# Antibody Fv mutations against the copper chaperone CopZ

Target, CopZ from Actinomycetes: MAANEYQVTGMTCGHCEMSVREEVSEVPGVEEIQVSAQTGKLVVSGSGDIDEAKVLAAVEEAGYTAVRARRHHHQRGSRSPSTPTATGAERAPLTARA

Starting Fv: VH: QVQLVQSGAEVKKPGASVKLSCKASGYTFTSRAINWVRQAPGQGLEWIGRINARIGAISYAQKFQGRATLTADESTSTAYMELSSLRSEDTAVYFCARRRSPSPIEYFAYWGQGTLVTVSS VL: DIQMTQSPSSLSASVGDRVTITCRASQSIYDSLNWYQQKPGKAPKLLIYAASSLESGVPSRFSGSGSGTDFTLTISSLQPEDFATYYCQQRSRGLTTFGQGTKVEIK

Predicted complex (target, then binder):
Amino acid sequence: MAANEYQVTGMTCGHCEMSVREEVSEVPGVEEIQVSAQTGKLVVSGSGDIDEAKVLAAVEEAGYTAVRARRHHHQRGSRSPSTPTATGAERAPLTARA
Amino acid sequence: QVQLVQSGAEVKKPGASVKLSCKASGYTFTSRAINWVRQAPGQGLEWIGRINARIGAISYAQKFQGRATLTADESTSTAYMELSSLRSEDTAVYFCARRRSPSPIEYFAYWGQGTLVTVSS
Amino acid sequence: DIQMTQSPSSLSASVGDRVTITCRASQSIYDSLNWYQQKPGKAPKLLIYAASSLESGVPSRFSGSGSGTDFTLTISSLQPEDFATYYCQQRSRGLTTFGQGTKVEIK
Repeated sequence: MAANEYQVTGMTCGHCEMSVREEVSEVPGVEEIQVSAQTGKLVVSGSGDIDEAKVLAAVEEAGYTAVRARRHHHQRGSRSPSTPTATGAERAPLTARA
Repeated sequence: QVQLVQSGAEVKKPGASVKLSCKASGYTFTSRAINWVRQAPGQGLEWIGRINARIGAISYAQKFQGRATLTADESTSTAYMELSSLRSEDTAVYFCARRRSPSPIEYFAYWGQGTLVTVSS
Repeated sequence: DIQMTQSPSSLSASVGDRVTITCRASQSIYDSLNWYQQKPGKAPKLLIYAASSLESGVPSRFSGSGSGTDFTLTISSLQPEDFATYYCQQRSRGLTTFGQGTKVEIK
């Protein structure tokens, strides 16, 4: 199975993982999903090609933002965040801002 | 403003098929999932299925699996729901609906006006 | 599948009454619960989303509360235009379900 890693911003609660999982599971070719609100890590796996743009769109449909992780760069300890925090954006109570 | 405009009423015989349309205006409908919901006379709301054309995702309630077919035409901003092998219990008002914006919660802020489908011999 | 059970199925009330309608999910749905009002011959109208968020343009006499499995819609002082049927709704595991509805009738 091919595995693709993404960094998701804005997941702050337990049901956030479930919402992302539900939308991403509907992307053609996705068979397995690992998602953690704690780390923002999303890993999608399947036996065929998985369209990155559709994975990003599915995360957006759930109300969050994702970027493709750099090639096998684990997101531990790095201060190179996958998505810059929007500094001029309005405050959102739950929904992430890009 | 977002509007969902549905096709006109249909009268069908048992065993026939019907194809209903839901045209979106005020945005491209491919940026949000479209849901189909029906309501038989005097009955509650019943979810049929959901299509997200942007990601190519379609899901159906188990009751409608194999009988309902959801499609979309991006060039006309129109979603379609086809129901086959119609029975008298399929007599209902059929609605399309969607949420206002991306969200972890699937609420329906916009509704079409509904299409009455009557199935009678 | 998650079942949504509304209580009561119907009720009679007078203008000015406080009305409470409950919705129970067979499993936790966190705060993923929405409320609708429907009048005969009309499409449903969103009142409350995410358990307690009031939809824009909806009067403040409507409120929602609850999380997990037990949810409540409250109308603090019933008005003549509030006689309608009310539905709760959720989506989880790719499936959307509605409660069976609560009809609020004039006494």

The site is a largely helical, acidic surface of CopZ. One stretch presents His15, Met18, Ser19, Glu22, Glu23 and Glu26, and another presents Ala57, Ala58, Glu60 and Glu61, with loop residues Val27 and Tyr64 alongside.

All structures and binding effects here are inferred by computation, not observed. Fv residues carry H: (heavy) or L: (light) and are numbered sequentially along each chain; unprefixed residues belong to the target. Each trial mutates the parent, the best design up to that point.

## Trial 1: H:A57N and H:S103K

H:Ala57 rests against Glu26, and H:Ser103 makes a backbone-to-backbone hydrogen bond with Glu61. Predicted affinity falls steeply, and the starting design remains the parent. No reliable binding pose emerges. The larger side chains may crowd the interface, but their effects cannot be separated.

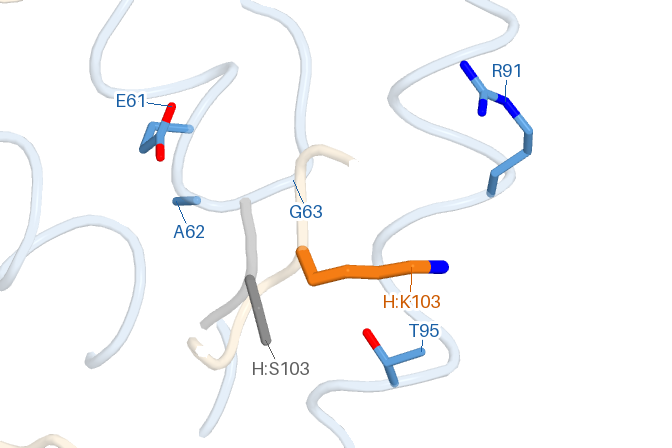
H:S103K near target Glu61, Ala62 and Gly63, with the old side chain gray, the new one orange and target residues blue. Only one of the repeated predictions is pictured each time, with dashes for its possible hydrogen bonds; some don't hold up in repeat predictions, and the text doesn't count them.

## Trial 2: H:R32N and H:S103G

H:Arg32 only grazes Glu61, while H:Ser103 bonds to its backbone. The variant is level with the parent in the prediction and is not kept. H:Asn32 still grazes Glu61, and H:Pro104 loses contact with Tyr64. H:Gly103 preserves the backbone bond, which probably makes the serine hydroxyl dispensable.

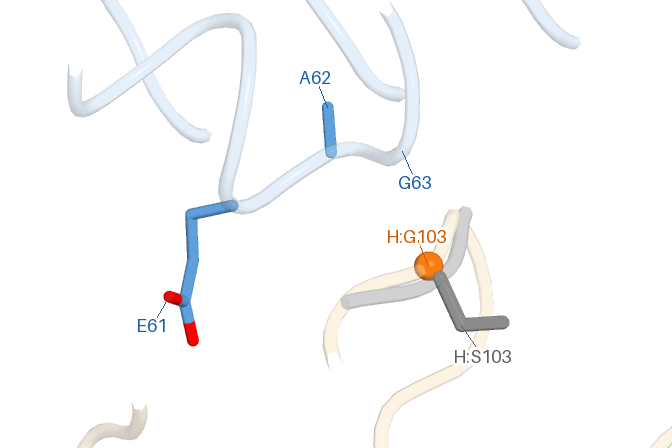
H:S103G near target Glu61, Ala62 and Gly63.

## Trial 3: L:Y30D and L:R91P

L:Tyr30 lies against His15 and Met18, and L:Arg91 forms salt bridges with Glu23 and Glu26. The pair is expected to hurt binding and is dropped. Neither replacement holds a stable contact, and the pose moves. L:Arg93 picks up a salt bridge with Glu22, but H:Arg99 loses its bridge with Glu23. Removing a positive charge and adding a negative one likely suits this acidic surface poorly.

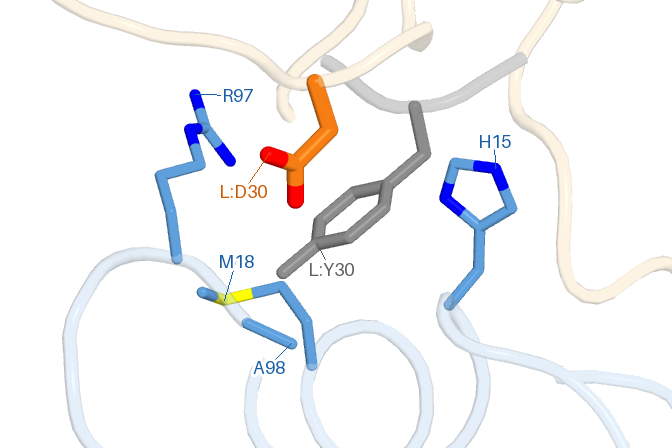
L:Y30D near target His15 and Met18.

## Trial 4: H:G56I and L:Y30I

H:Gly56 brushes Glu26 and Pro28, and L:Tyr30 covers His15 and Met18. The variant is inferior by the score, so the parent stands. H:Ile56 skims Pro28 and Lys54, neighbouring H:Ile55 loses Ala58, and L:Ile30 reaches only His15. Reduced packing in both places may outweigh a new backbone hydrogen bond between H:Arg32 and Glu61.

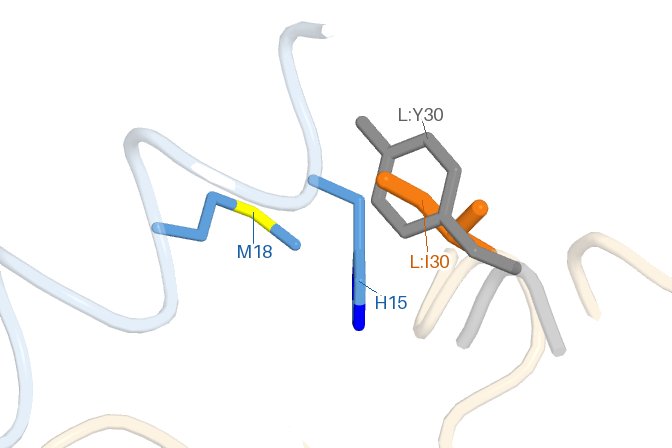
L:Y30I beside target His15 and Met18.

## Trial 5: H:N52H, H:P104S and L:R93S

H:Asn52 lightly touches Glu61. H:Pro104 contacts Tyr64 and hydrogen-bonds through its backbone to Ser19, as L:Arg93 does to Glu22. This variant comes out behind in the prediction and is set aside. H:His52 gains a hydrogen bond to Glu61, and L:Ser93 keeps the bond to Glu22. H:Ser104 trades both proline contacts for a backbone bond with Ala62, so lost packing and loop rigidity are plausible costs.

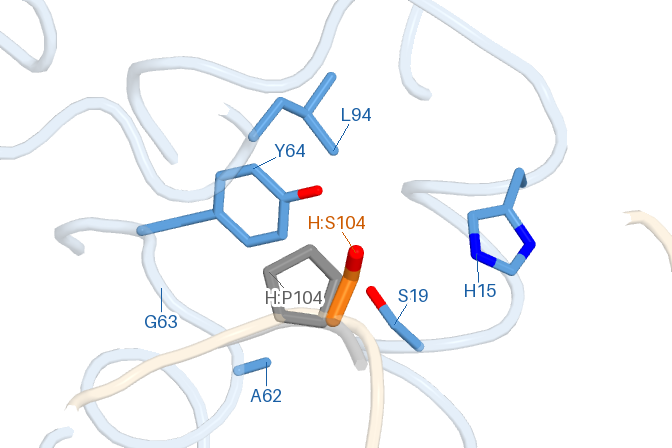
H:P104S near target Ser19, Ala62 and Tyr64.

## Trial 6: H:P102A, H:S103T and L:R91T

H:Pro102 sits against Glu61, H:Ser103 bonds to its backbone, and L:Arg91 pairs with Glu23 and Glu26. The set is expected to hurt badly and is discarded. The complex has no dependable pose, perhaps because the CDR-H3 loop is altered just as a charge anchor disappears.

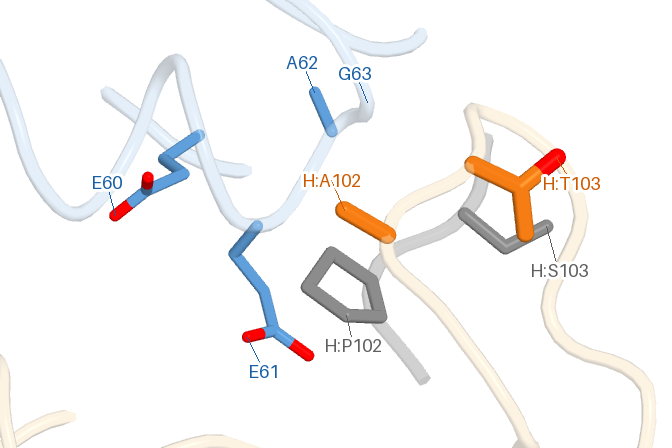
H:P102A and H:S103T near target Glu60 through Gly63.

## Trial 7: H:S31A and H:A57G

H:Ser31 has marginal contact with Glu61, and H:Ala57 rests on Glu26. Predicted affinity rises, and this variant becomes the parent. H:Ala31 remains marginal and H:Gly57 only brushes Glu26, but H:Ile55 now packs against Glu26 and Glu61 as well as Val27, Ala57 and Ala58. Removing the methyl group at H:57 may let the isoleucine settle closer.

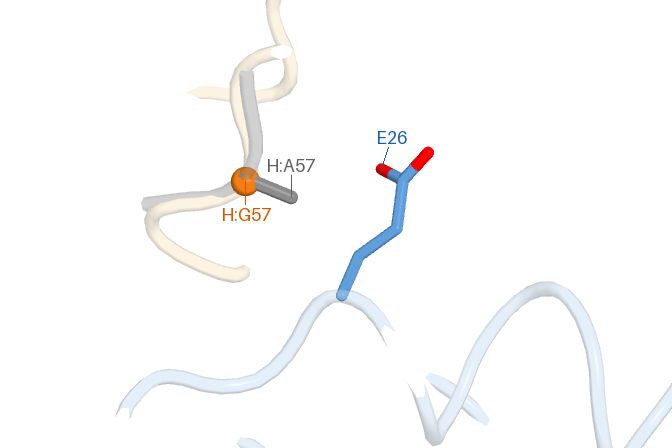
H:A57G beside target Glu26.

## Trial 8: H:G57N, H:R99K and H:I105V

H:Gly57 brushes Glu26, and H:Ile105 brushes His15. H:Arg99 bridges Glu23 and Glu61 and also hydrogen-bonds to the Glu61 backbone. By the score the variant is inferior, and it is not kept.

H:Val105 changes little. H:Lys99 holds Glu61 but loses Glu23, plausibly because lysine lacks arginine's broad guanidinium group. H:Asn57 presses on Glu26, while H:Ile55 gives up its two recent contacts. New salt bridges from H:Arg32 and H:Arg50 to Glu61 apparently do not compensate.

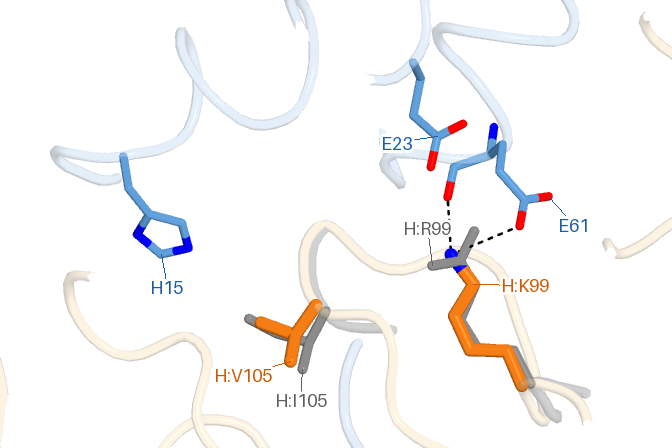
H:R99K and H:I105V with target His15, Glu23 and Glu61.

## Trial 9: H:R50S, H:R54P and L:S92I

H:Arg50 pairs with Glu23 and Glu26, H:Arg54 pairs with Glu60 and lies on Ala57, and L:Ser92 grazes Glu22. Predicted affinity falls sharply, leaving the parent in place. Both arginines' contacts vanish, the pose shifts, and L:Arg91 loses Glu23. L:Ile92 reaches Met18, probably a poor exchange for so much charge pairing.

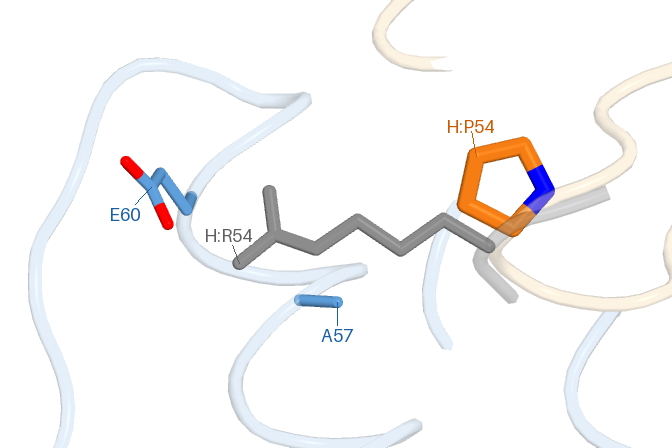
H:R54P near target Ala57 and Glu60.

## Trial 10: H:A31S and L:R93G

H:Ala31 skims Glu61, and L:Arg93 bonds to Glu22 through its backbone. Predicted affinity is essentially unchanged, and the parent stays. H:Ser31 also skims Glu61, and L:Gly93 retains the bond, which needs no side chain. With the reversion at H:31 tolerated, H:A57G looks the likelier source of the gain in trial 7.

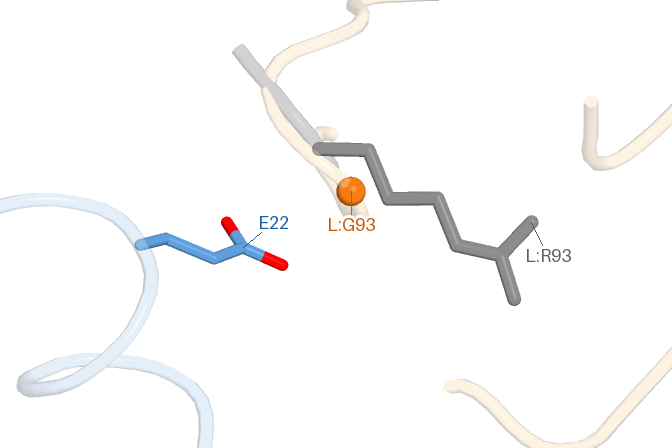
L:R93G beside target Glu22.

## Trial 11: H:A31S and H:Y107S

H:Ala31 skims Glu61, while H:Tyr107 has no lasting target contact. The pair comes out behind in the prediction and is dropped. Neither position gains contact. H:Arg32 forms a salt bridge with Glu61, but H:Arg50 loses Glu23, and H:Ile55 and H:Pro102 come off Glu61. Since H:A31S was tolerated in trial 10, the tyrosine may matter as an internal support for the loops.

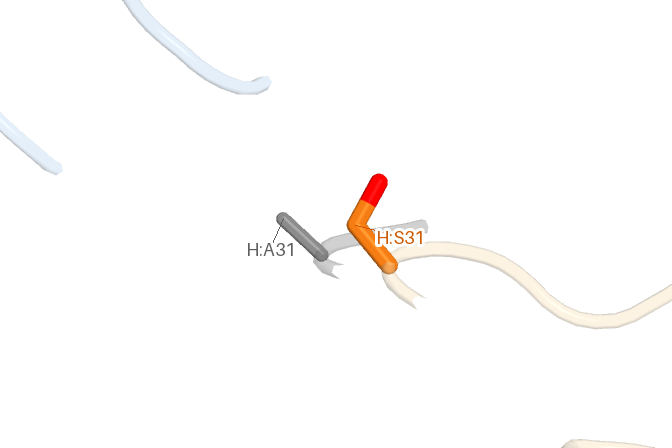
H:A31S, with no target residue near enough to draw.

## Trial 12: H:S101A and H:P102D

H:Ser101 makes no consistent target contact, and H:Pro102 sits against Glu61. The variant is far inferior by the score and is discarded. Neither new residue engages CopZ. In the shifted pose, H:Ser103 loses its Glu61 bond, H:Arg99 loses Glu23 and L:Tyr30 leaves His15, although H:Arg50 and H:Asn52 reach Glu61. Losing proline may loosen the loop, and aspartate may add repulsion from nearby glutamates.

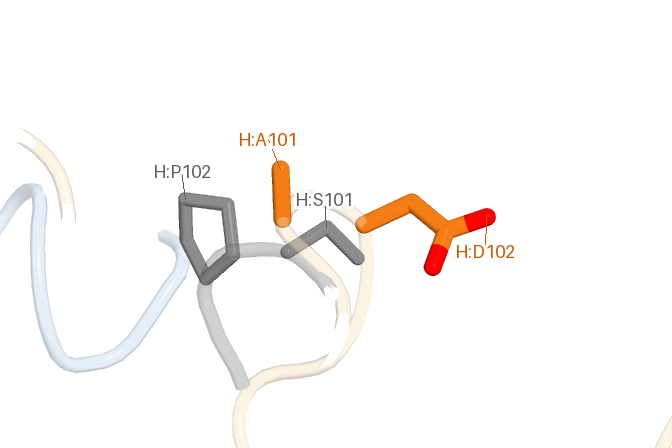
H:P102D and H:S101A, with the old binder overlaid on the new pose and no target residue near enough to draw.

## Trial 13: H:I55A, H:R100L and H:Y107L

H:Ile55 packs against Glu26, Val27, Ala57, Ala58 and Glu61; H:Arg100 and H:Tyr107 have no stable target contacts. Together the mutations are expected to hurt, and the parent is retained. Neither leucine engages the target, and H:Ala55 reaches only Ala57 and Ala58. Lost hydrophobic packing is the visible explanation, though replacing the tyrosine may contribute.

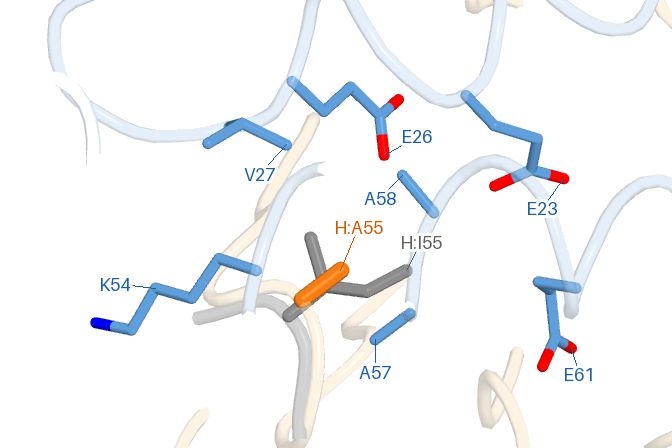
H:I55A among target Glu26, Val27, Ala57, Ala58 and Glu61.

## Trial 14: H:P102I and L:Y30R

H:Pro102 contacts Glu61, and L:Tyr30 contacts His15 in this parent. The variant comes out far behind in the prediction and is not kept. H:Ile102 still packs on Glu61, and L:Arg30 reaches both His15 and Met18, but the H:Ser103 backbone bond disappears. Proline may therefore serve to shape the loop for that bond, although the light-chain mutation could share the cost.

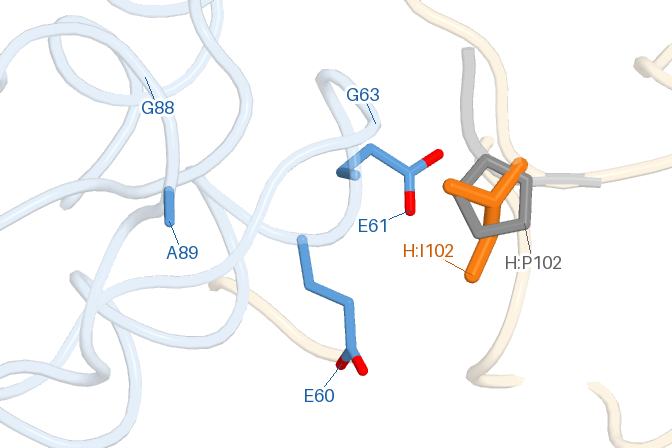
H:P102I near target Glu60, Glu61 and Gly63.

## Trial 15: H:A31S, H:R100T and L:R93G

H:Ala31 skims Glu61, H:Arg100 has no consistent target contact, and L:Arg93 bonds to Glu22 through its backbone. The variant is superior by the score, and all three mutations are carried forward. H:Ser31 and H:Asn52 now hydrogen-bond to Glu61, H:Pro102 extends its packing to Glu60, and L:Gly93 keeps its bond.

Trial 10 differs only in lacking H:R100T, which points to that mutation as the source of the gain. H:Thr100 makes no stable target contact itself, so it probably acts through loop shape.

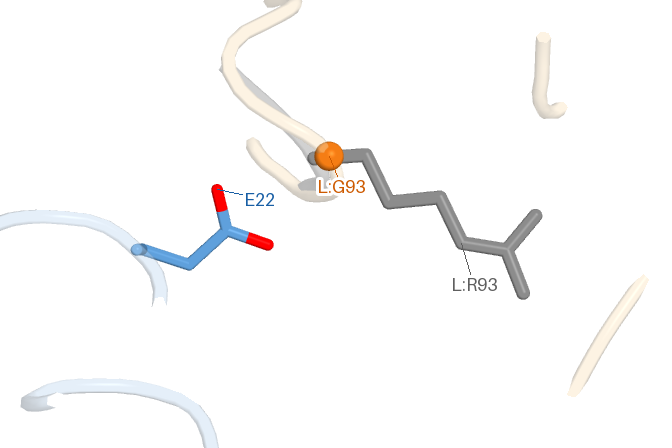
L:R93G beside target Glu22.

## Resulting design

The best design overall comes from trial 15. It differs from the start by H:A57G, H:R100T and L:R93G, has higher predicted affinity, and has a confidently modelled interface.

Final Fv: VH: QVQLVQSGAEVKKPGASVKLSCKASGYTFTSRAINWVRQAPGQGLEWIGRINARIGGISYAQKFQGRATLTADESTSTAYMELSSLRSEDTAVYFCARRTSPSPIEYFAYWGQGTLVTVSS VL: DIQMTQSPSSLSASVGDRVTITCRASQSIYDSLNWYQQKPGKAPKLLIYAASSLESGVPSRFSGSGSGTDFTLTISSLQPEDFATYYCQQRSGGLTTFGQGTKVEIK

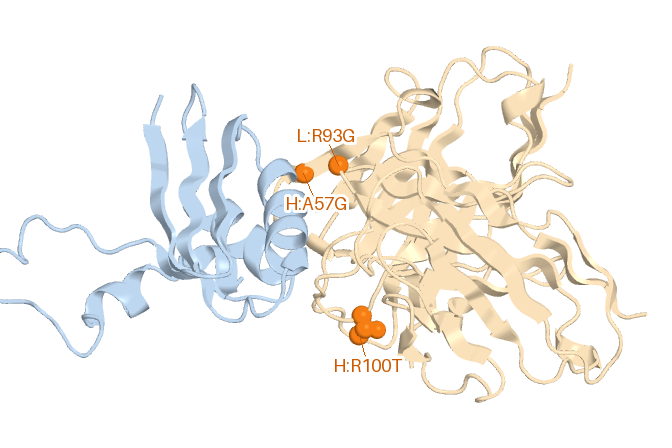
The final complex, with CopZ pale blue, the Fv pale orange and side chains that differ from the start as orange spheres.

## What CopZ wants from a binder

The predictions favor arginines that meet the target's glutamates: H:Arg50 at Glu23, H:Arg99 at Glu23 and Glu61, and L:Arg91 at Glu23 and Glu26. Glu61 is a hub, also taking hydrogen bonds from H:Ser31, H:Asn52 and the H:Ser103 backbone. Positive charge does not appear useful everywhere: threonine is preferred to arginine at H:100, and glycine suffices at L:93.

For packing, they favor a bulky hydrophobic residue at H:55 over Val27, Ala57 and Ala58, with glycines at H:56 and H:57. They also favor L:Tyr30 against His15 and Met18, prolines at H:102 and H:104, a small residue at H:103, and H:Tyr107 as a likely support.

The predictions argue against removing the anchoring arginines, placing aspartate at the interface, enlarging H:57 or H:103, and replacing H:Pro102, which accompanies a large predicted loss every time. Because the mutations come in groups, most of these single-position preferences remain inferences.